# Substitutions in a nanobody against an Enterococcus DUF3324 protein

The target, a DUF3324 domain-containing protein from Enterococcus, possibly one domain of it: MKAILIRNSEKESSPNLKLKKAYADQSDGRNVIKANLQNPNASYMFGLTTSVEIYKKETKEPYLSIKKEKIDVAPNTNFDLLVPLEGKKLAPGHYQAVVKGAWKEKRWNLHTDFEITDDASGPIE

The starting nanobody: QLQLVESGGGLVQAGGSMRLSCAASRNIEFDEVGWHRQAPGKQRELVAKILFDVTDYADSVKGRFTISRDNTKNTVYLQMNSLKVEDTAVYYCAAEVGPTHELYWGQGTQVTVSS

Predicted structure:
Amino acid sequence: MKAILIRNSEKESSPNLKLKKAYADQSDGRNVIKANLQNPNASYMFGLTTSVEIYKKETKEPYLSIKKEKIDVAPNTNFDLLVPLEGKKLAPGHYQAVVKGAWKEKRWNLHTDFEITDDASGPIE
Amino acid sequence: QLQLVESGGGLVQAGGSMRLSCAASRNIEFDEVGWHRQAPGKQRELVAKILFDVTDYADSVKGRFTISRDNTKNTVYLQMNSLKVEDTAVYYCAAEVGPTHELYWGQGTQVTVSS
């Protein structure tokens, strides 16, 4: 009866977030890094705050970072957080994306590895 | 490398107040930052933590301590009110960084509460 009690039939076990992948792509004709998040729950999350930090492999300081506040996330959906390059370059190599989230009293600290290669589109600028 | 420096500790009478500061060598807005404490002969324990504007407290300090941050100064604070002798400890600031969840620790600041 744990997850249903509040709405008499709500299956709201606490909302969960997953970081599916991170990758280089384009948005509005500009190169970006995308971090794909999933809300696998049947409930909305209103007012999510997130951050994305991009690290070069084996470094201790983030190379790129962005914060997004007041995100409303629909049930059973995937969405991308966009990290603009702001004039920096991402050379071919291995990278990690660290995504943190906070919603009400819930917190997430997620990460995933990704790679940028020369053969598909060259270095991101 | 991230460096953390605590300050603000000292001697205070029971019932008094004290504010600790944790100054970081870089922006820590995206890092979870916490205050821990270690009394003589005891294990280090989490006191309070903050990520963005979300805070959490150990039961023993709820209602008496407040963690906050000023991102323009790369500083996290611990406001301690209604201090008890049992709050006597070395207080450490820690930040959890990167995908490995590595903790970076300050050197600690002594808080002594006298009756």

The site lies across target β-strands, where Thr49, Ser51, Tyr55, Val98 and Ala102 sit among charged residues, including Glu53, Lys60, Lys67, Lys100 and Arg107. All three CDR loops reach it. Every structure and binding effect here is computed, not measured.

Numbering is sequential along each chain rather than by an antibody scheme, and residues below are the nanobody's unless assigned to the target. Each candidate is built on and compared with the reference, the best design so far.

## 1. I50M/Y104F

Is I50M/Y104F a stronger binder, a weaker one, or unchanged? Predicted binding is about unchanged, so the reference stays. CDR2 position 50 only grazes target Arg107 with either side chain, and CDR3 position 104 loses just a marginal contact with target Lys60.

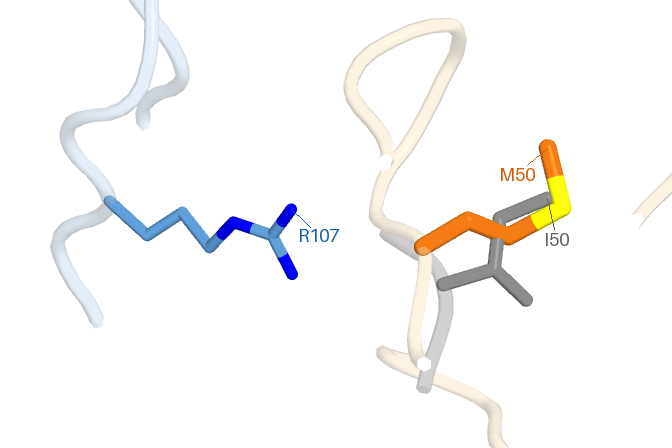
I50M beside target Arg107, with the old side chain gray, the new one orange and the target blue. In every panel, a dashed line is a polar contact in that particular model; the text goes by what most predictions agree on, which may be fewer bonds.

## 2. E29L/F30D

How does E29L/F30D change binding? It sharply erodes predicted binding, leaving no reliable pose. In CDR1, Glu29 had formed a salt bridge with target Lys67, while Phe30 lay against target Ser51, Glu53 and Ser65 through Lys67. Aspartate near that glutamate may be repelled, though either substitution could be responsible.

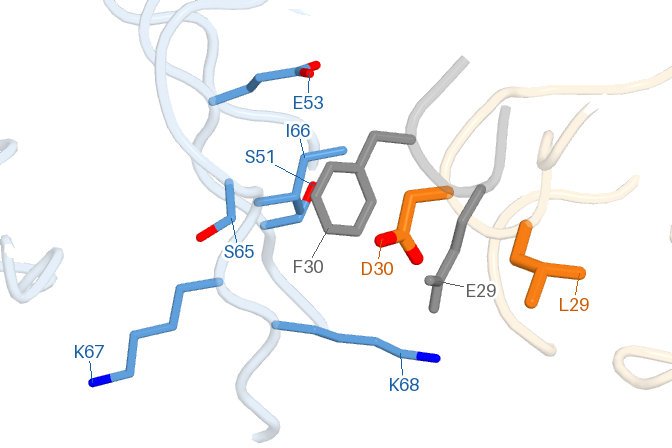
E29L/F30D near target Ser51, Glu53 and Lys67.

## 3. E29D/F52I

E29D/F52I beats the reference: agree or disagree? Disagree; it is predicted to bind worse. The shorter Asp29 loses the salt bridge. In CDR2, Ile52 keeps target Thr49, Gly101 and Ala102 but misses Ser51, Lys67 and Lys100, which phenylalanine reaches. Both losses may reflect insufficient length.

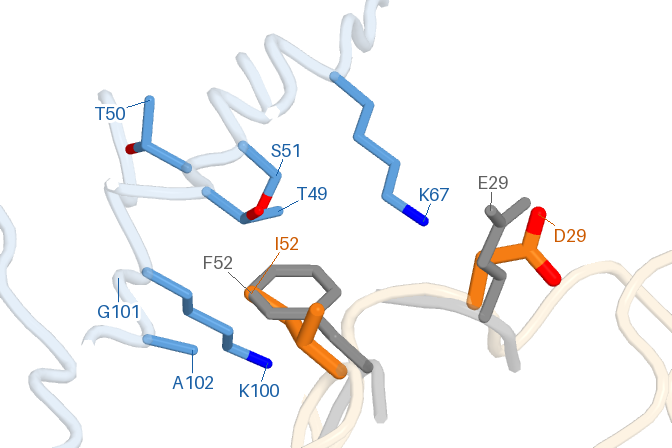
E29D/F52I near target Thr49, Lys67 and Ala102.

## 4. V54F/G98L

Should we worry about V54F/G98L? Yes, binding is predicted to worsen greatly, and the pose becomes uncertain. CDR2 Val54 had rested on target Ala102 and Arg107, and CDR3 Gly98 had skimmed target Tyr55 and Val98. Either larger residue might crowd the interface.

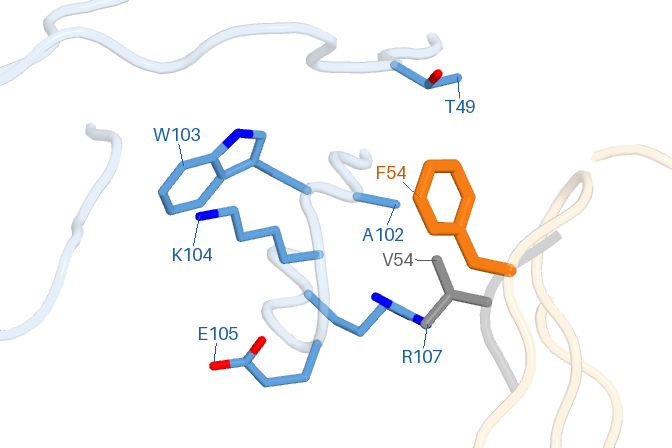
V54F near target Ala102 and Arg107.

## 5. R26Y/F52L

Where does R26Y/F52L belong: stronger, weaker or unchanged? About unchanged in the prediction, so it is not kept. CDR1 Tyr26 loses arginine's salt bridge to target Glu61. Leu52 retains most of phenylalanine's packing, suggesting that a ring is dispensable. Glu32 loses its salt bridge to target Arg107, while Asp53 gains one to target Lys67.

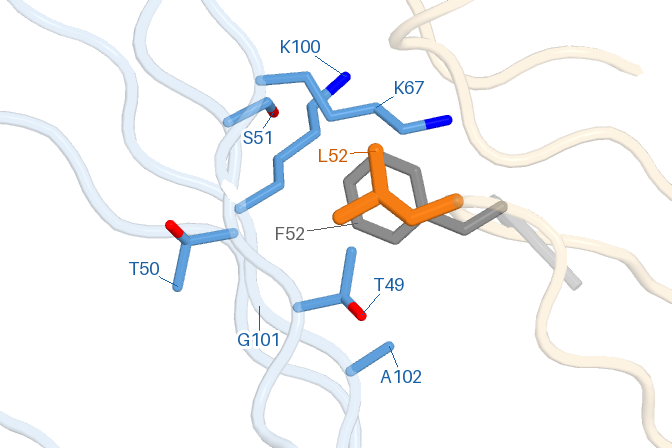
F52L near target Thr49, Ser51 and Lys100.

## 6. V54M/G98S

What does V54M/G98S do to binding? It boosts predicted binding and becomes the reference. Ser98 settles against target Tyr55 and Val98 and hydrogen-bonds to target Lys100, so a small hydroxyl side chain seems to suit this gap. Met54 keeps target Ala102 but gives up valine's contacts with target Arg107. Neither substitution can be credited alone.

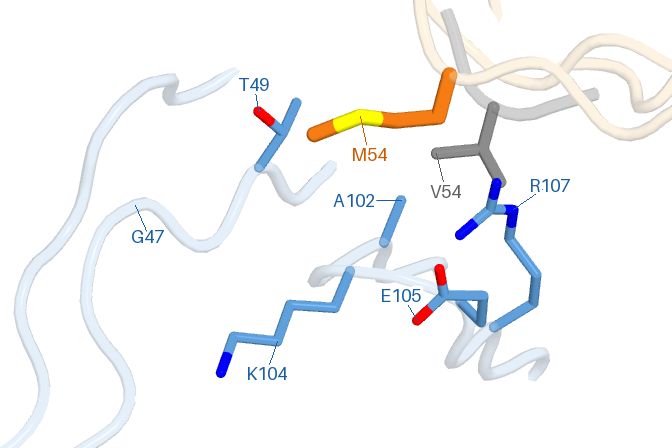
V54M near target Thr49, Ala102 and Arg107.

## 7. L51Q/H101L

L51Q/H101L makes a better binder: true or false? False; modelled binding is weaker. CDR2 Gln51, replacing a loosely engaged leucine, hydrogen-bonds to target Asn109, while CDR3 Leu101 trades histidine's hydrogen bond to that residue for packing. Phe30 also loses its backbone hydrogen bond to target Lys100, which may contribute.

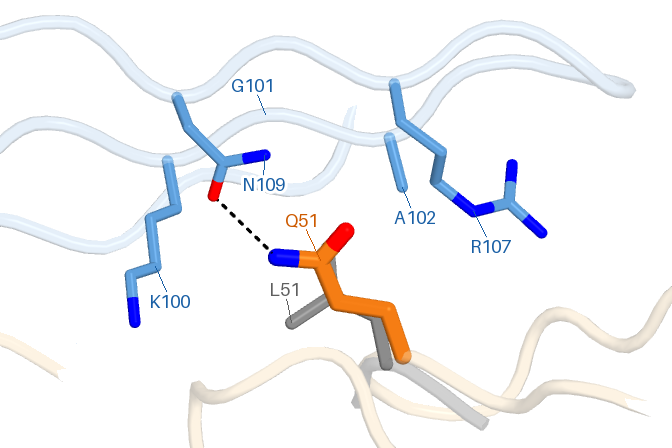
L51Q near target Arg107 and Asn109.

## 8. S98W/P99H

Could S98W/P99H spoil binding? Yes, a large loss is predicted, with no dependable pose. Tryptophan removes the hydroxyl by target Lys100, and histidine replaces a proline resting on target Tyr55 and Lys60. Extra bulk or an altered CDR3 shape could explain it.

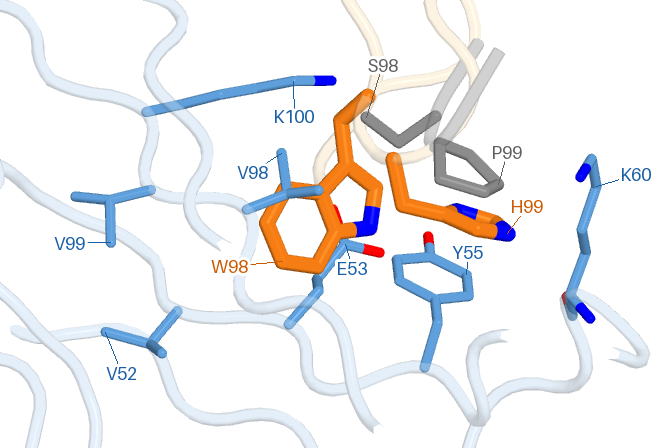
S98W/P99H laid onto the reference pose, near target Tyr55, Lys60 and Lys100.

## 9. F30S/L51Y

Does F30S/L51Y strengthen binding, weaken it or leave it alone? It greatly weakens predicted binding, and no convincing complex emerges. Serine probably cannot cover Phe30's patch around target Ser51, while tyrosine adds bulk where Leu51 only brushed target Lys100, Gly101 and Arg107.

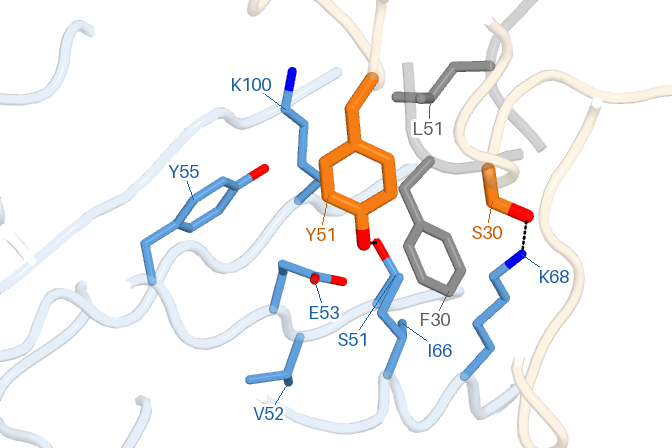
F30S/L51Y near target Ser51, Glu53 and Lys100.

## 10. F30N/L51H

How does binding respond to F30N/L51H? It falls steeply in the prediction, again without a trustworthy pose. Asparagine offers a polar amide where the ring lay along target Glu53 and Lys67. That suggests position 30 needs nonpolar surface, although His51 may share the blame.

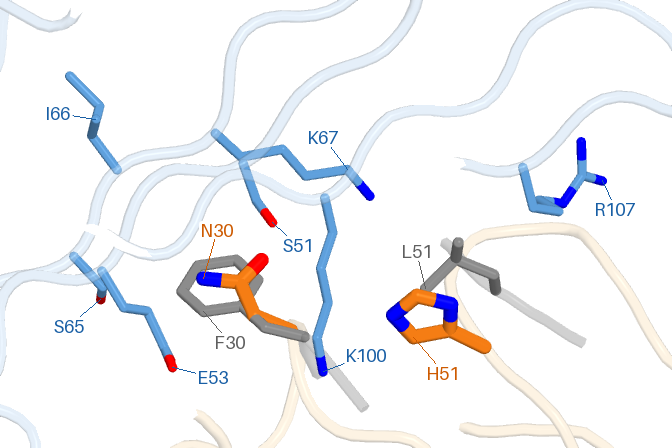
F30N/L51H near target Glu53, Lys67 and Arg107.

## 11. E32A/T55P

E32A/T55P improves on the reference: agree or disagree? Agree; it is predicted to bind better and is carried forward. Both old residues made only glancing contacts. CDR1 Ala32 now meets target Leu5 and Ile6, nonpolar neighbors that plausibly prefer a methyl to a carboxylate. CDR2 Pro55 makes a backbone hydrogen bond to target Arg107, and Lys49 and Glu96 bond to the backbone of target Leu5.

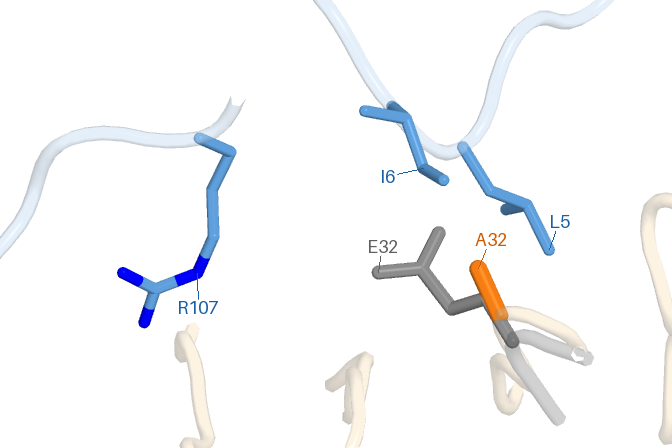
E32A near target Leu5, Ile6 and Arg107.

## 12. E96W/P99Q

Is E96W/P99Q cause for concern? Yes, expected binding is far weaker, and placement is unreliable. CDR3 Glu96 had hydrogen-bonded to the backbone of target Leu5 and Ile6. Tryptophan lacks its carboxylate, and glutamine removes the proline ring from target Tyr55 and Lys60; either loss could matter.

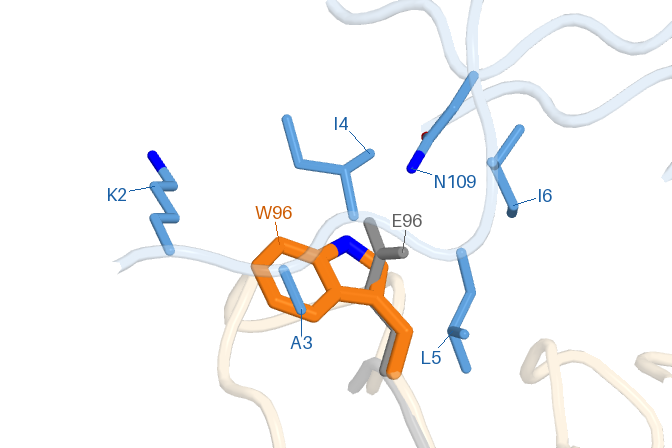
E96W laid onto the reference pose, near target Leu5, Ile6 and Asn109.

## 13. F30L/H101G

Which describes F30L/H101G: stronger, weaker or unchanged? Stronger, by prediction, and it becomes the reference. Leu30 lets go of target Ser65 and Ile66 but keeps Ser51, Glu53, Lys67 and the backbone bond to target Lys100. Gly101 loses the hydrogen bond to target Asn109, and several contacts with target Leu5 and Ile6 disappear. These losses do not explain the gain.

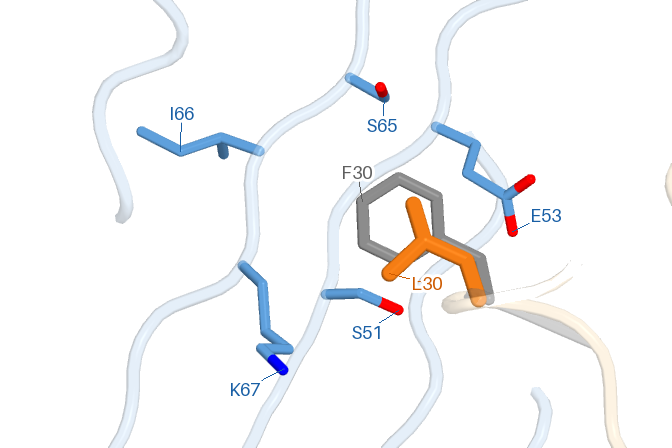
F30L near target Ser51, Glu53 and Lys67.

## 14. L30Y/E96V

What effect does L30Y/E96V have? Predicted binding drops severely, with no settled pose. Glu96 only grazes the target in this reference, which casts suspicion on Tyr30. Since phenylalanine fitted earlier, the hydroxyl may be unwelcome near target Ser51 and Glu53, though Val96 could also disturb CDR3.

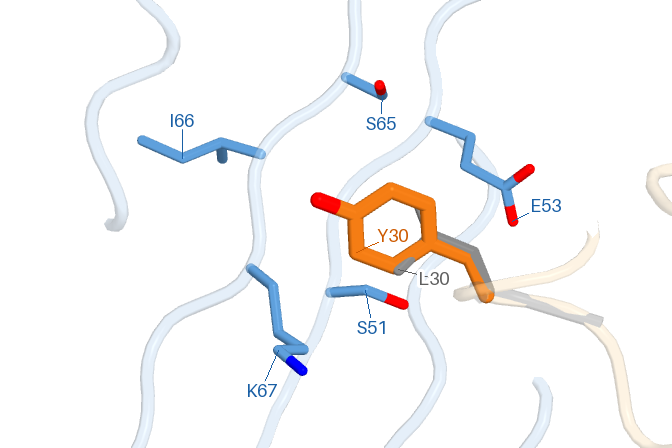
L30Y laid onto the reference pose, near target Ser51, Glu53 and Lys67.

## 15. K49L/L103F

K49L/L103F binds more tightly: true or false? False; it is predicted to bind worse. Neither old residue held a steady contact. CDR2 Leu49 now touches target Leu5, and CDR3 Phe103 touches target Met1, Lys2 and Leu5. However, Asp56 loses its salt bridge to target Arg107, perhaps outweighing that packing.

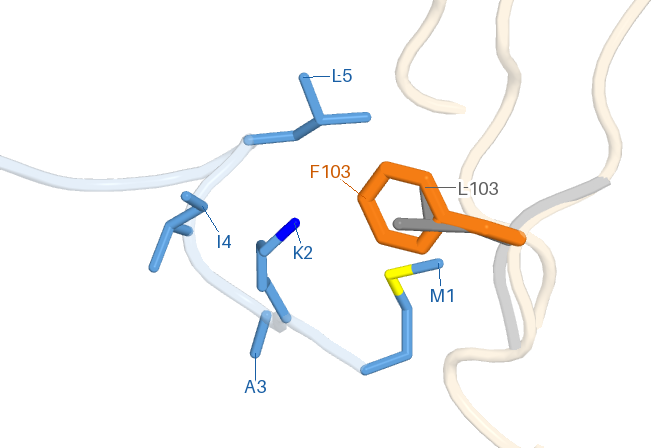
L103F near target Met1, Lys2 and Leu5.

## 16. L30Q/L103I

Might L30Q/L103I damage binding? Yes, badly, according to a prediction that yields no firm pose. Leu103 had no lasting target contact, so the likelier cause is a polar amide replacing Leu30's hydrocarbon against target Ser51, Glu53 and Lys67.

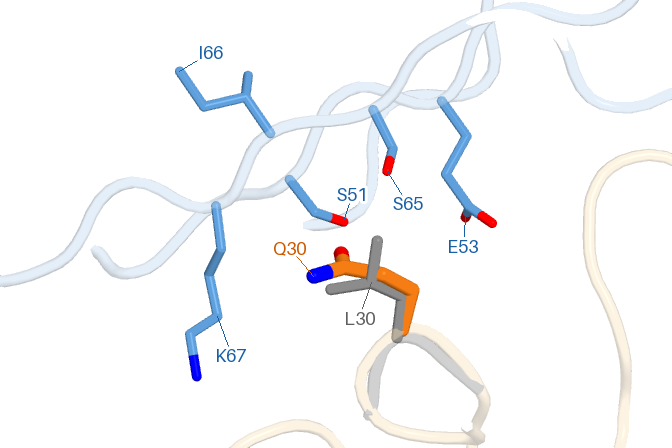
L30Q laid onto the reference pose, near target Ser51, Glu53 and Lys67.

## 17. D31Y/A32T

Is D31Y/A32T stronger, weaker or much the same? Weaker, as modelled. CDR1 Tyr31 removes a like-charge pairing with target Glu53 but makes little contact itself, and Thr32, like alanine, only skims target Lys100. Pro99 and Thr100 leave target Lys60, which may cost more than new contacts elsewhere repay.

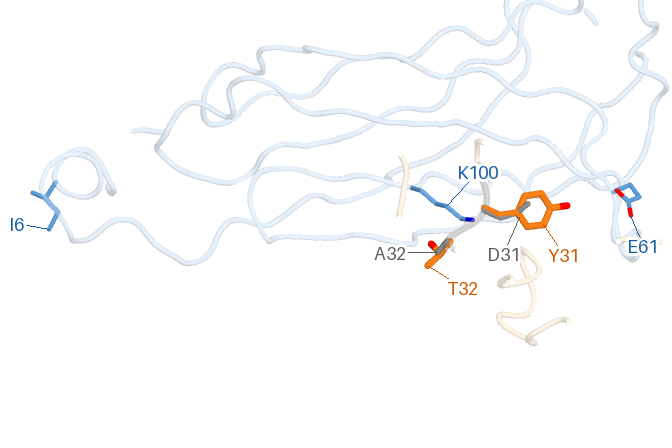
D31Y/A32T near target Ile6, Glu61 and Lys100.

## 18. F52Y/P55N

How does F52Y/P55N alter binding? It greatly reduces predicted binding and leaves the pose in doubt. Phe52 had nestled among target Thr49 through Ser51, Lys67 and Lys100 through Ala102, where an added hydroxyl may not fit. Pro55 scarcely touched target Arg107, but replacing it could loosen CDR2.

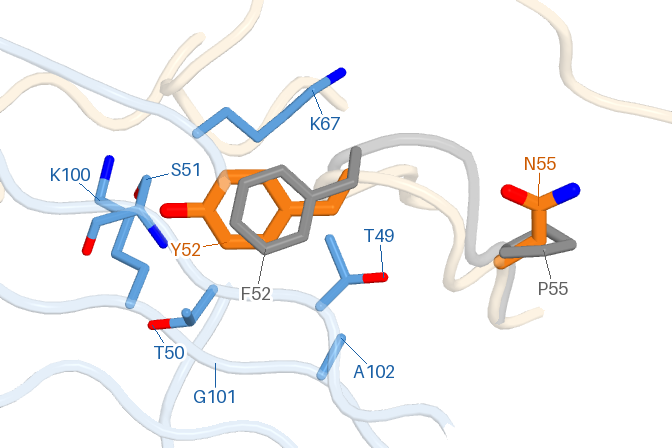
F52Y/P55N laid onto the reference pose, near target Thr49, Ser51 and Ala102.

## 19. L30G/P99L

L30G/P99L outperforms the reference: agree or disagree? Disagree; predicted binding is far worse, with no credible pose. Glycine removes the side chain covering target Ser51, and leucine replaces the rigid proline beside target Tyr55 and Lys60, potentially unsettling both loops.

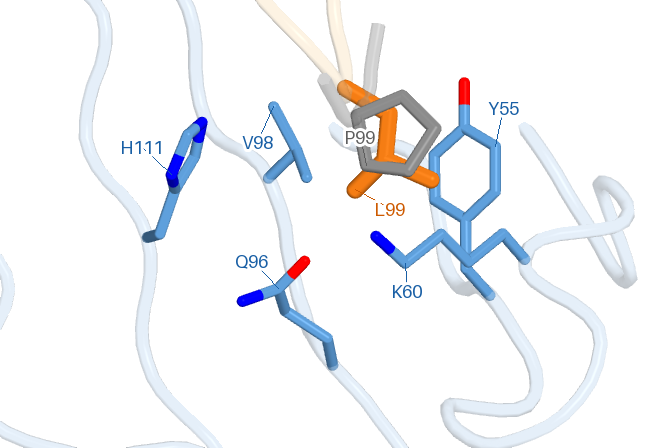
P99L near target Tyr55, Lys60 and Val98.

## The final design and what the target wants

Candidate 13 is the overall best, carrying F30L/E32A/V54M/T55P/G98S/H101G. It has a confidently modelled interface and is predicted to bind far better than the start.

Its sequence: QLQLVESGGGLVQAGGSMRLSCAASRNIELDAVGWHRQAPGKQRELVAKILFDMPDYADSVKGRFTISRDNTKNTVYLQMNSLKVEDTAVYYCAAEVSPTGELYWGQGTQVTVSS

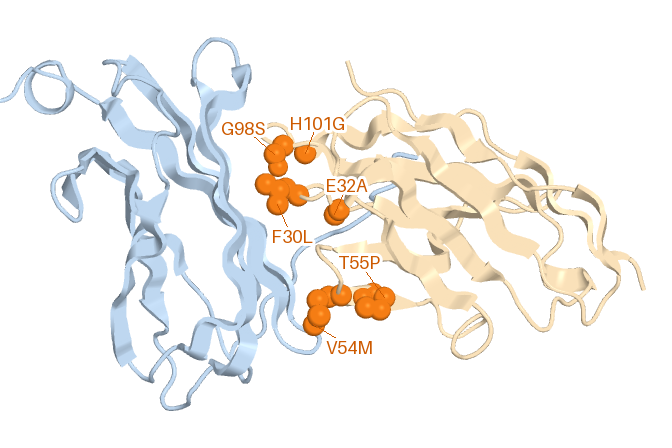
The final complex, with the target pale blue, the nanobody pale orange and side chains that differ from the start as orange spheres.

The predictions favor an interface carried by nanobody positions 30, 52, 98 and 99, although paired substitutions make each preference an inference. Leucine or phenylalanine suits both 30 and 52, on neighboring patches around target Ser51 and Lys67. Position 98 favors a small residue, with serine able to bond to target Lys100, and 99 favors proline against target Tyr55 and Lys60. Met54 covers target Ala102, while Glu29 and Asp56 form salt bridges to target Lys67 and Arg107, respectively.

The predictions argue against glycine or polar residues, including tyrosine, at 30, isoleucine or tyrosine at 52, bulk at 98, and replacing Glu29, Glu96 or Pro99. Adding hydrophobic contacts or removing a like-charge pair does not guarantee better predicted binding.